Client: The target is an acetylserotonin O-methyltransferase dimerisation domain-containing protein from Chloroflexota: MSTNNGNNCHPQKDIDLDLLIFIERYATNLLKWDILTFFGHHPNNQQTAQDIALEIGRSYRAIRPELGDLAMLGILNKFDNHNQPKYQLTSNPALRSLTLKFSRGKPSVSSLQDRAFIS

The starting antibody Fv, numbered sequentially along each chain, is: VH: EVQLVESGGGLVQPGRSLRLSCTTSGFTLSSYAMSWFRQAPGKGLEWVGFIRTKGSGGTAEYAAFVKGRFTISRDDSRSIAYLQMTSLKPEDTAVYYCSRPGENGDRFGYWGQGTLVTVSS VL: DILMTQTPLSLSVTPGQPASISCKSSQSLLLSDGDSLLYWYLQKPGQSPQLLIYELDVRASGVPERFSGSGSGTDFTLKIRRVEAEDVGVYYCMQSLQDQPTFGQGTKVEIK

Backbone model:
Amino acid sequence: MSTNNGNNCHPQKDIDLDLLIFIERYATNLLKWDILTFFGHHPNNQQTAQDIALEIGRSYRAIRPELGDLAMLGILNKFDNHNQPKYQLTSNPALRSLTLKFSRGKPSVSSLQDRAFIS
Amino acid sequence: EVQLVESGGGLVQPGRSLRLSCTTSGFTLSSYAMSWFRQAPGKGLEWVGFIRTKGSGGTAEYAAFVKGRFTISRDDSRSIAYLQMTSLKPEDTAVYYCSRPGENGDRFGYWGQGTLVTVSS
Amino acid sequence: DILMTQTPLSLSVTPGQPASISCKSSQSLLLSDGDSLLYWYLQKPGQSPQLLIYELDVRASGVPERFSGSGSGTDFTLKIRRVEAEDVGVYYCMQSLQDQPTFGQGTKVEIK
Repeated sequence: MSTNNGNNCHPQKDIDLDLLIFIERYATNLLKWDILTFFGHHPNNQQTAQDIALEIGRSYRAIRPELGDLAMLGILNKFDNHNQPKYQLTSNPALRSLTLKFSRGKPSVSSLQDRAFIS
Repeated sequence: EVQLVESGGGLVQPGRSLRLSCTTSGFTLSSYAMSWFRQAPGKGLEWVGFIRTKGSGGTAEYAAFVKGRFTISRDDSRSIAYLQMTSLKPEDTAVYYCSRPGENGDRFGYWGQGTLVTVSS
Repeated sequence: DILMTQTPLSLSVTPGQPASISCKSSQSLLLSDGDSLLYWYLQKPGQSPQLLIYELDVRASGVPERFSGSGSGTDFTLKIRRVEAEDVGVYYCMQSLQDQPTFGQGTKVEIK
């Protein structure tokens, strides 16, 4: 199996408008995409930027402001912890459900929009 | 003690395949993203790619020059990361290193000693 | 890709004298919070790279105080206040702002 194809995808089929709005609001760059994917796989974890960075293969300095932005947008909760804030996925059930859906049903076919977004 | 040991290098003909192993110890591999680098003889360092933890989706990213020919994978139960190379070219001749993030979250804090891959007729 | 350019490519230094290595990036490495994702590595002869300075100017654990990093935006400098024999090797700057990190070409430091 392998579906790293530039071939057919499911973007036109069963378009989930709530998921599209979620992506447009929260997954606005590749770092936020990786952070939200992490929390979709660990919806109950409370983690520092450093802990998250080790797993997603990014610089913790690069993801720290993105974590802050996501907390200000309300998709993450931020907790004080000795100058190393911890972050956790919101308790909002609708946003939690969308985050889980995002992380598991991520756009598997690389759309041209996602590629233009990387640059 | 954190240790990374690359193996599987050697002489191969162009067009052939080779799999490199990064055997790790002194830490829990499943908790860390892992990177590969290379260094052609007498040249500088070049990032090859990395693989995220399975808890972060298990996906890999590659430098533009190697995407499509190389695959990075991990076997957390055996504490081994892999670099599968196919369609090897003479310009792939290099010492290959694996790397783990450092304790402070710096991206490439620990490095192995490297394994030499020579692609030549 | 962010291009990293180091100068000089080679230095020959008398022990006890200072050394300075320049690194320029083709794009700003500055984050919104004022930090820069610029790193310095040292590769001693026959060894793998080792982290020297991370995030522009923070010395990694065990790195002597004679090493210091500085810079702004696109222009960065590594300084060795008093070069010692153990400091020989190739020094690389690296950016980690993008998904794909890139290195400078390296600066070989030798003792006269």

Consultant: All structures and outcomes here are computed rather than measured, with each mutation's effect inferred from a predicted complex.

Client: What does heavy-chain D106E do?

Consultant: The predicted effect is strongly negative. Asp106, in CDR-H3, has no steady contact with the target, yet with glutamate the complex cannot be modelled reliably. Contacts don't explain this, though the shorter acid may help shape the loop. The starting sequence remains the working design.

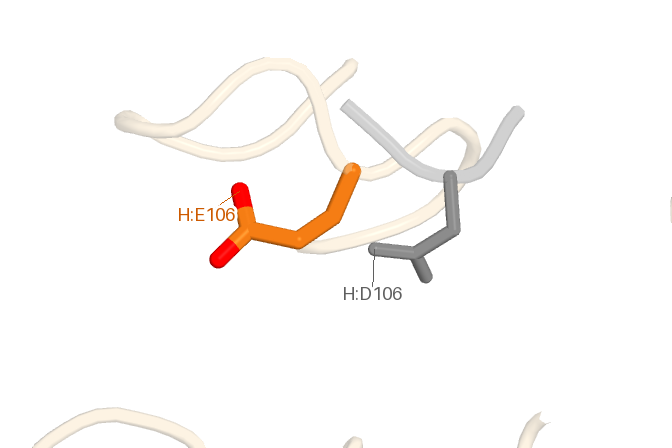
Heavy-chain D106E, with no target residue near enough to draw; close-ups show old side chains gray, new ones orange and target residues blue. These views use one predicted model apiece and draw its polar contacts as dashes; a bond that most other predictions lack is treated as absent in the text.

Client: And heavy-chain S56G?

Consultant: Predicted binding is stronger, so this becomes the working design. In CDR-H2, Ser56 rests against target Ile56, whereas glycine only grazes it and target Thr37, Phe38, His42 and Glu55. Heavy-chain Arg52 gains a hydrogen bond to the target's Ile56 backbone, while heavy-chain Phe50 loses contact with target Gly57. Glycine's flexibility may let the loop settle better.

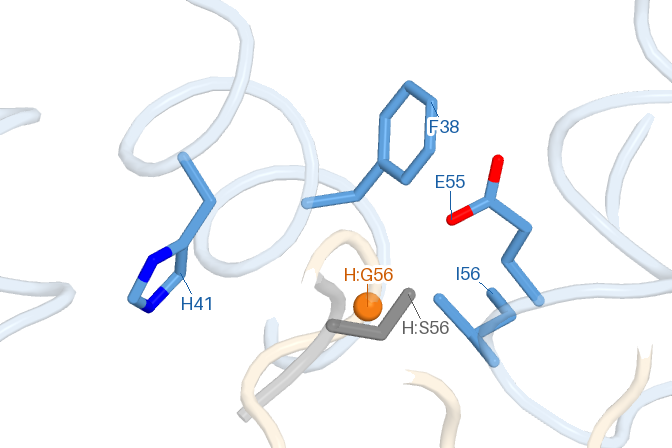
Heavy-chain S56G with target Phe38, His41, Glu55 and Ile56.

Client: What about heavy-chain R52V?

Consultant: It is computed to be highly unfavorable and is dropped. Arg52 forms a salt bridge with target Asp34, lies against target Ile56 and hydrogen-bonds to its backbone. With valine, no dependable binding arrangement emerges. Arginine's reach and charge probably outweigh any repulsion from nearby target Arg58.

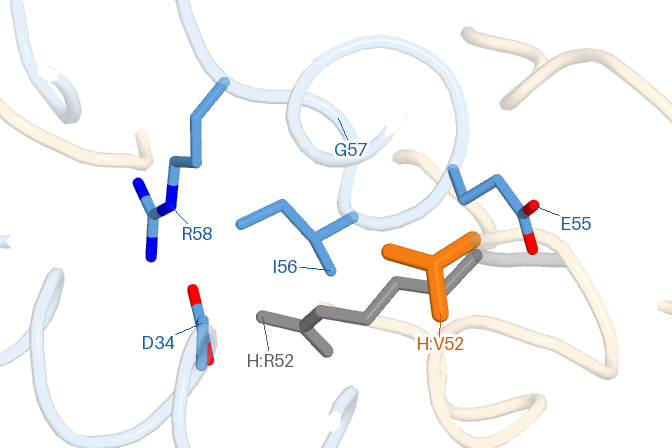
Heavy-chain R52V, laid onto the earlier pose, with target Asp34, Ile56 and Arg58.

Client: How does light-chain L31F fare?

Consultant: It is inferior by the score, so leucine stays. Leu31, in CDR-L1, sits against Arg61 and Ala62 on a target helix. Phenylalanine keeps Ala62 and reaches target Pro65 but gives up Arg61, which may be a poor trade.

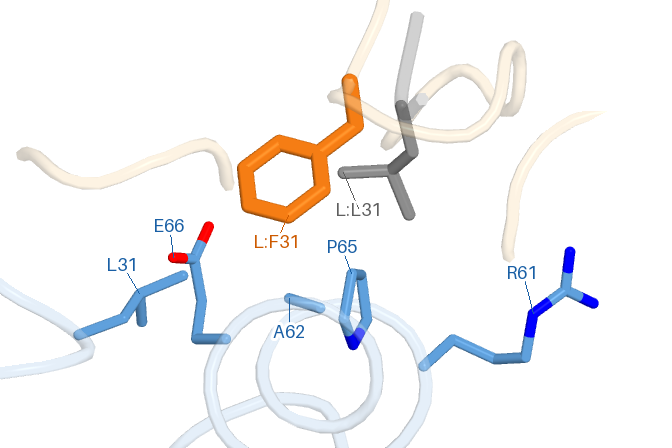
Light-chain L31F with target Arg61, Ala62 and Pro65.

Client: What happens with heavy-chain G55A?

Consultant: Predicted binding is much weaker, and the mutation is discarded. The backbone of Gly55, in CDR-H2, hydrogen-bonds to target His42. Adding just a methyl group leaves the antibody's placement uncertain, perhaps because the loop needs a backbone shape that glycine adopts most easily.

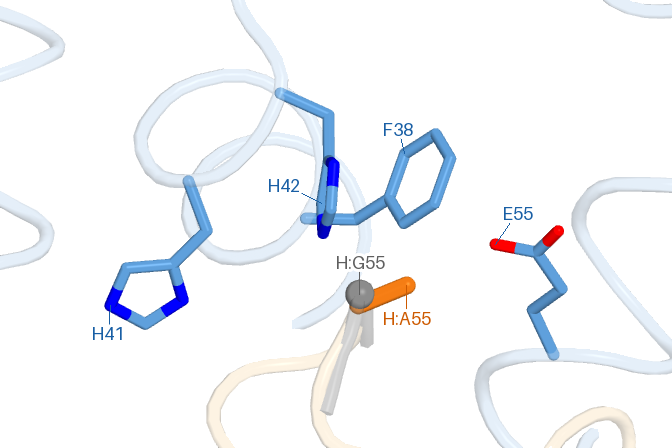
Heavy-chain G55A with target Phe38, His41, His42 and Glu55.

Client: And heavy-chain G55L?

Consultant: This is predicted to be severely deleterious, so glycine stays. Where Gly55 bonds to target His42, leucine yields no trustworthy model of the contact. Small and large side chains both fare badly, consistent with a demand on backbone shape.

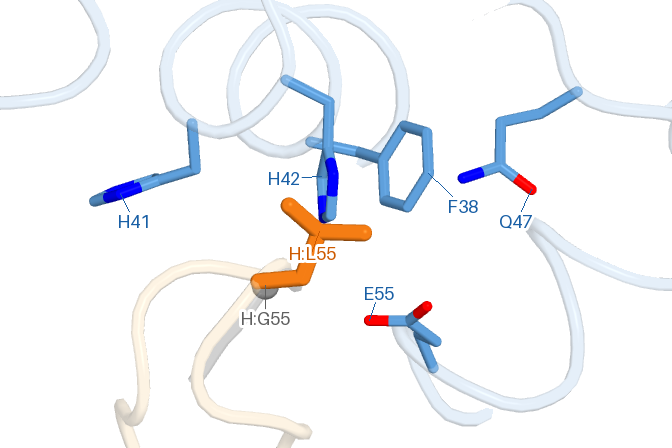
Heavy-chain G55L, laid onto the earlier pose, with target Phe38, His41, His42 and Glu55.

Client: What does heavy-chain Y32D/light-chain L31I do?

Consultant: The pair is computed to be very unfavorable and is set aside. Heavy-chain Tyr32, in CDR-H1, covers target Leu54, and light-chain Leu31 meets target Arg61 and Ala62. The variant has no reliable docked position. Aspartate seems a poor partner for a hydrophobic leucine, but isoleucine's different branching could also contribute.

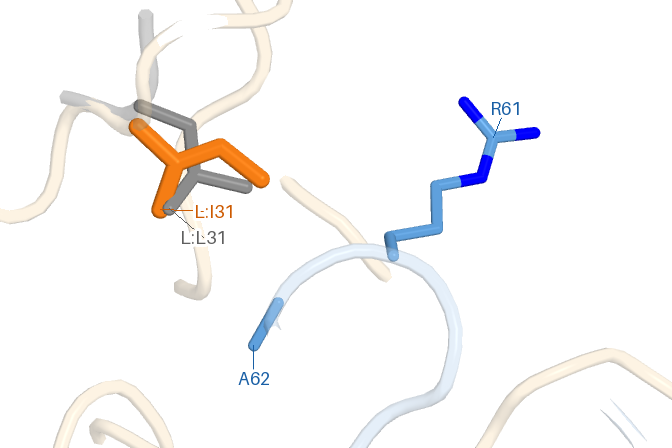
Light-chain L31I, laid onto the earlier pose, with target Arg61 and Ala62.

Client: How about heavy-chain G102F?

Consultant: The predicted effect is positive, and Phe102 joins the working design. Glycine and phenylalanine at this CDR-H3 position both merely brush target Leu54, so the benefit looks indirect, perhaps through loop shape. Heavy-chain Phe50 regains target Gly57, heavy-chain Arg107 picks up target Ser59, and light-chain Glu55 gains a hydrogen bond to target Tyr60.

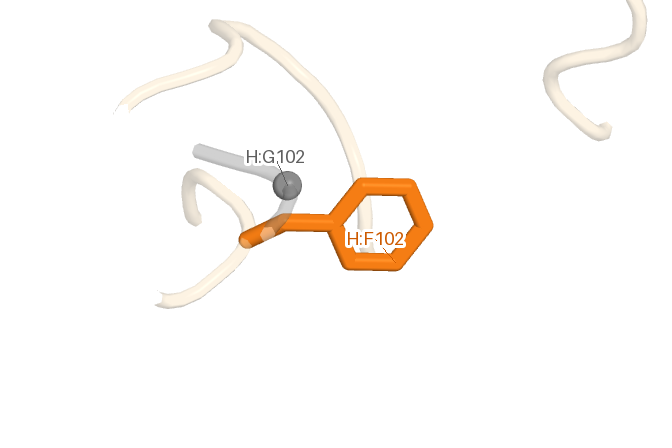
Heavy-chain G102F, with no target residue near enough to draw.

Client: What does light-chain L31F do on this background?

Consultant: It is predicted to be roughly neutral and is not adopted. This time phenylalanine keeps both of leucine's partners, target Arg61 and Ala62, although light-chain Leu37 loses Ala62. Retaining Arg61 may be why the earlier penalty disappears.

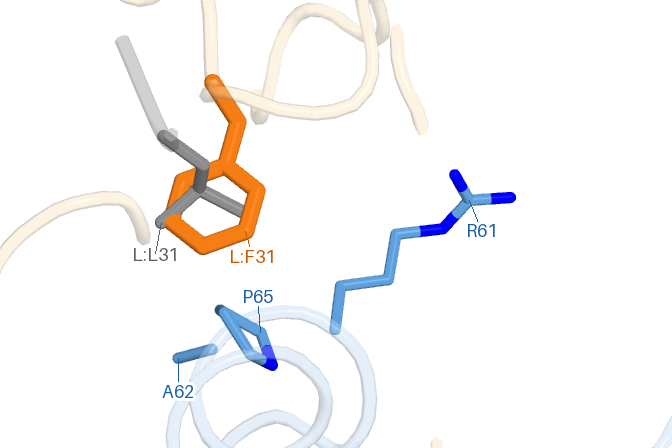
Light-chain L31F with target Arg61, Ala62 and Pro65.

Client: And heavy-chain R107Y?

Consultant: By the score it is far inferior, so arginine stays. Arg107, in CDR-H3, hydrogen-bonds to the backbone of target Gly57 and lies along Arg58 and Ser59 in the same loop. Tyrosine holds no steady contact, and light-chain Asp99 loses its salt bridge to target Arg58. New contacts, heavy-chain Asp106 with target Tyr60 and light-chain Gln98 with target Leu31, apparently cannot compensate. Arginine's long, flexible chain seems to suit this loop.

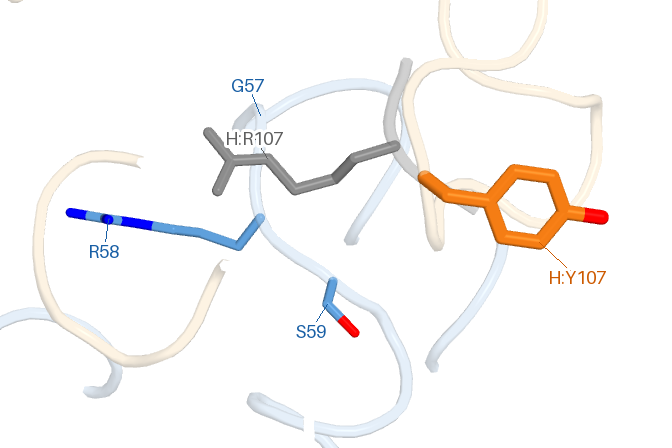
Heavy-chain R107Y with target Gly57, Arg58 and Ser59.

Client: What about heavy-chain F50Y/light-chain S96E?

Consultant: Predicted binding is far weaker, and neither is kept. Heavy-chain Tyr50 preserves phenylalanine's contact with target Gly57 and adds a hydrogen bond to the target's Ile56 backbone. Light-chain Glu96, in CDR-L3, presses on target Ser59, which serine hardly reaches. However, light-chain Asp35 and Asp99 stop packing against target Arg61 and Arg58, respectively. Those losses, or the cost of burying polar groups, may dominate, but the mutations cannot be judged separately.

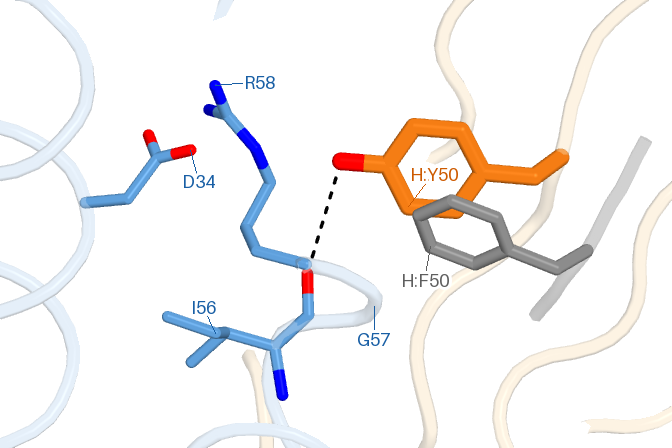
Heavy-chain F50Y with target Asp34, Ile56, Gly57 and Arg58.

Client: How does heavy-chain G55L fare in the current working design?

Consultant: The predicted effect is again strongly negative, so Gly55 remains. Leucine keeps the backbone hydrogen bond to target His42 and adds packing against His42 and target Glu55. Yet light-chain Glu55 loses its bond to target Tyr60, and light-chain Asp35 and Asp99 pack less closely with their arginine partners. A side chain here may distort the loop enough to shift the whole antibody.

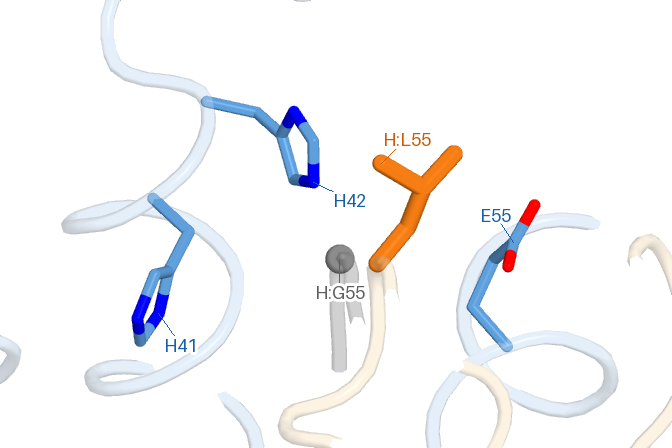
Heavy-chain G55L with target His41, His42 and Glu55.

Client: What does the light-chain E55D step give?

Consultant: The computed effect is essentially neutral, and the working design is unchanged. The shorter acid in CDR-L2 keeps the packing and salt bridge with target Arg61. It loses the hydrogen bond to target Tyr60, and light-chain Asp99 disengages from target Arg58. Those contacts seem dispensable here.

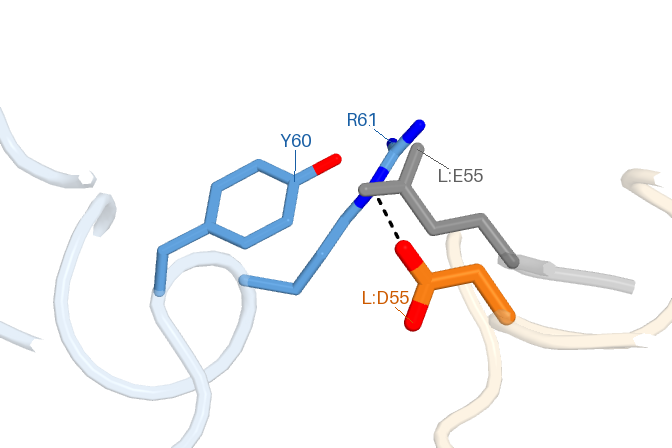
Light-chain E55D with target Tyr60 and Arg61.

Client: And heavy-chain R107G/light-chain S32N?

Consultant: Together they are predicted to be highly deleterious and are dropped. Heavy-chain Gly107 gives up arginine's hold on target Gly57, Arg58 and Ser59. Light-chain Asn32 sits against target Pro65, which serine only skims, and hydrogen-bonds to target Asp69. Elsewhere, heavy-chain Pro101 leaves target Leu54 and light-chain Glu55 loses its salt bridge to target Arg61. Given the tyrosine result, removing Arg107 is a plausible cause, though this step doesn't isolate it.

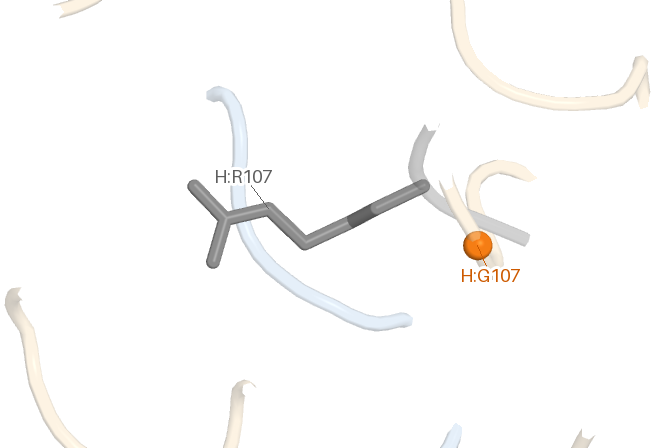
Heavy-chain R107G, with the old binder laid onto the new pose and no target residue near enough to draw.

Client: What happens with light-chain L31F/D35V?

Consultant: The pair is superior by the score and enters the working design. Phe31 keeps target Arg61 and Ala62 and adds Pro65. Val35 still rests on Arg61 but lacks aspartate's salt bridges to it and to target Arg64. Heavy-chain Arg107 loses target Gly57 and Ser59, and light-chain Leu37 loses Ala62. Since L31F alone is about neutral on this background, D35V seems to make the difference, possibly in cooperation with the ring. Exposed salt bridges often contribute little, and arginine's hydrocarbon stem can suit a nonpolar neighbor.

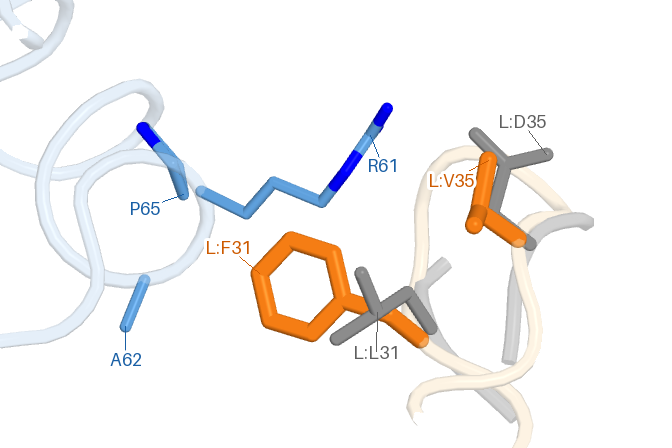
Light-chain L31F/D35V, with the old binder laid onto the new pose, beside target Arg61, Ala62 and Pro65.

Client: How about heavy-chain T53A/light-chain L37Y?

Consultant: This is computed to be strongly unfavorable, so neither is carried forward. Heavy-chain Ala53, in CDR-H2, keeps the packing and backbone-to-backbone hydrogen bond with target Glu55, but loses threonine's other bonds to that residue. Light-chain Tyr37 packs against target Arg61, which leucine scarcely reaches, and hydrogen-bonds to the target's Ala62 backbone. The missing threonine hydroxyl may be responsible, but tyrosine's bulk could be too.

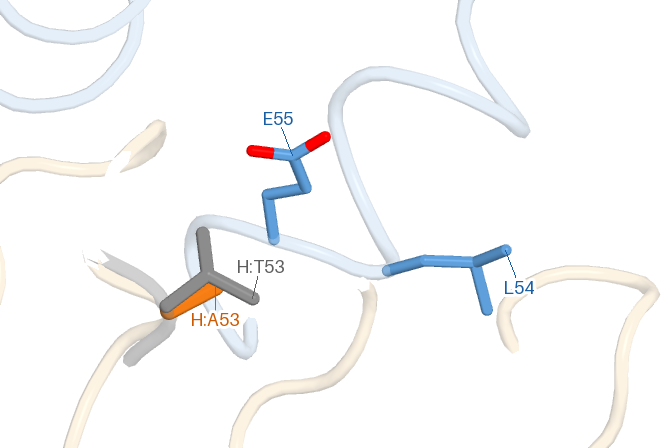
Heavy-chain T53A with target Leu54 and Glu55.

Client: And heavy-chain G57L?

Consultant: Predicted binding is much weaker, and glycine is retained. In CDR-H2, Gly57 lightly touches target Thr37 and His41. Leucine leans on His41, but heavy-chain Ala33 loses its backbone hydrogen bond to target Leu54, and light-chain Glu55 loses its bond to target Tyr60. The extra bulk may push the antibody out of position.

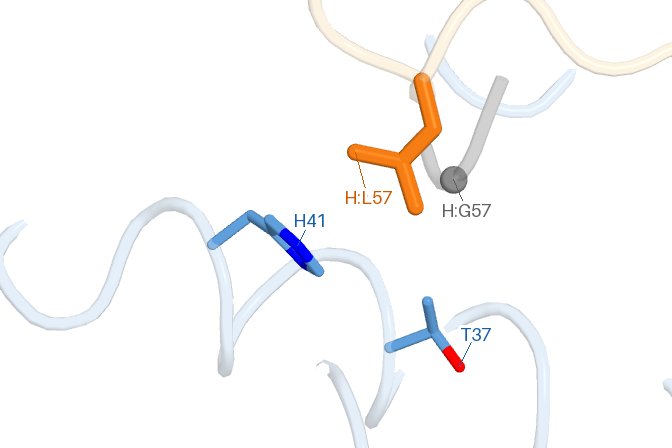
Heavy-chain G57L with target Thr37 and His41.

Client: Which design comes out best overall?

Consultant: The one carrying heavy-chain S56G/G102F and light-chain L31F/D35V. It is far superior to the start by the score, with a confidently modelled interface. Its sequence is: VH: EVQLVESGGGLVQPGRSLRLSCTTSGFTLSSYAMSWFRQAPGKGLEWVGFIRTKGGGGTAEYAAFVKGRFTISRDDSRSIAYLQMTSLKPEDTAVYYCSRPFENGDRFGYWGQGTLVTVSS VL: DILMTQTPLSLSVTPGQPASISCKSSQSLLFSDGVSLLYWYLQKPGQSPQLLIYELDVRASGVPERFSGSGSGTDFTLKIRRVEAEDVGVYYCMQSLQDQPTFGQGTKVEIK

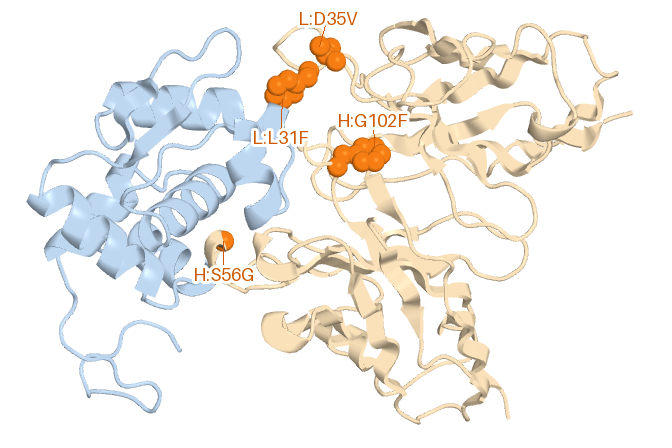
The final complex, target pale blue and binder pale orange, with side chains that differ from the start as orange spheres.

Client: So what does this target want from a binder?

Consultant: The predictions favor a close heavy-chain fit around the helix end and loop from target Leu54 to Arg58. Tyr32 and Pro101 cover target Leu54, Ala33 bonds to its backbone, Thr53 hydrogen-bonds to target Glu55, and Phe50 meets target Gly57. Long basic side chains are preferred at heavy-chain 52, pairing with target Asp34, and at 107, alongside target Arg58. Glycine is favored at heavy-chain 55, 56 and 57, aspartate at 106, and phenylalanine at 102, probably indirectly.

On the light chain, the predictions favor nonpolar Phe31 and Val35 together against the helix bearing target Arg61. Acidic Asp33 and Glu55 pair with that arginine, with aspartate tolerated at 55, and Asp99 meets target Arg58.

The things to avoid are side chains at heavy-chain 55, bulk at 57, replacing heavy-chain Arg52 or Arg107, and lengthening Asp106. Several variants add a local contact while losing others elsewhere and score far lower, so each new contact needs judging against the whole modelled interface.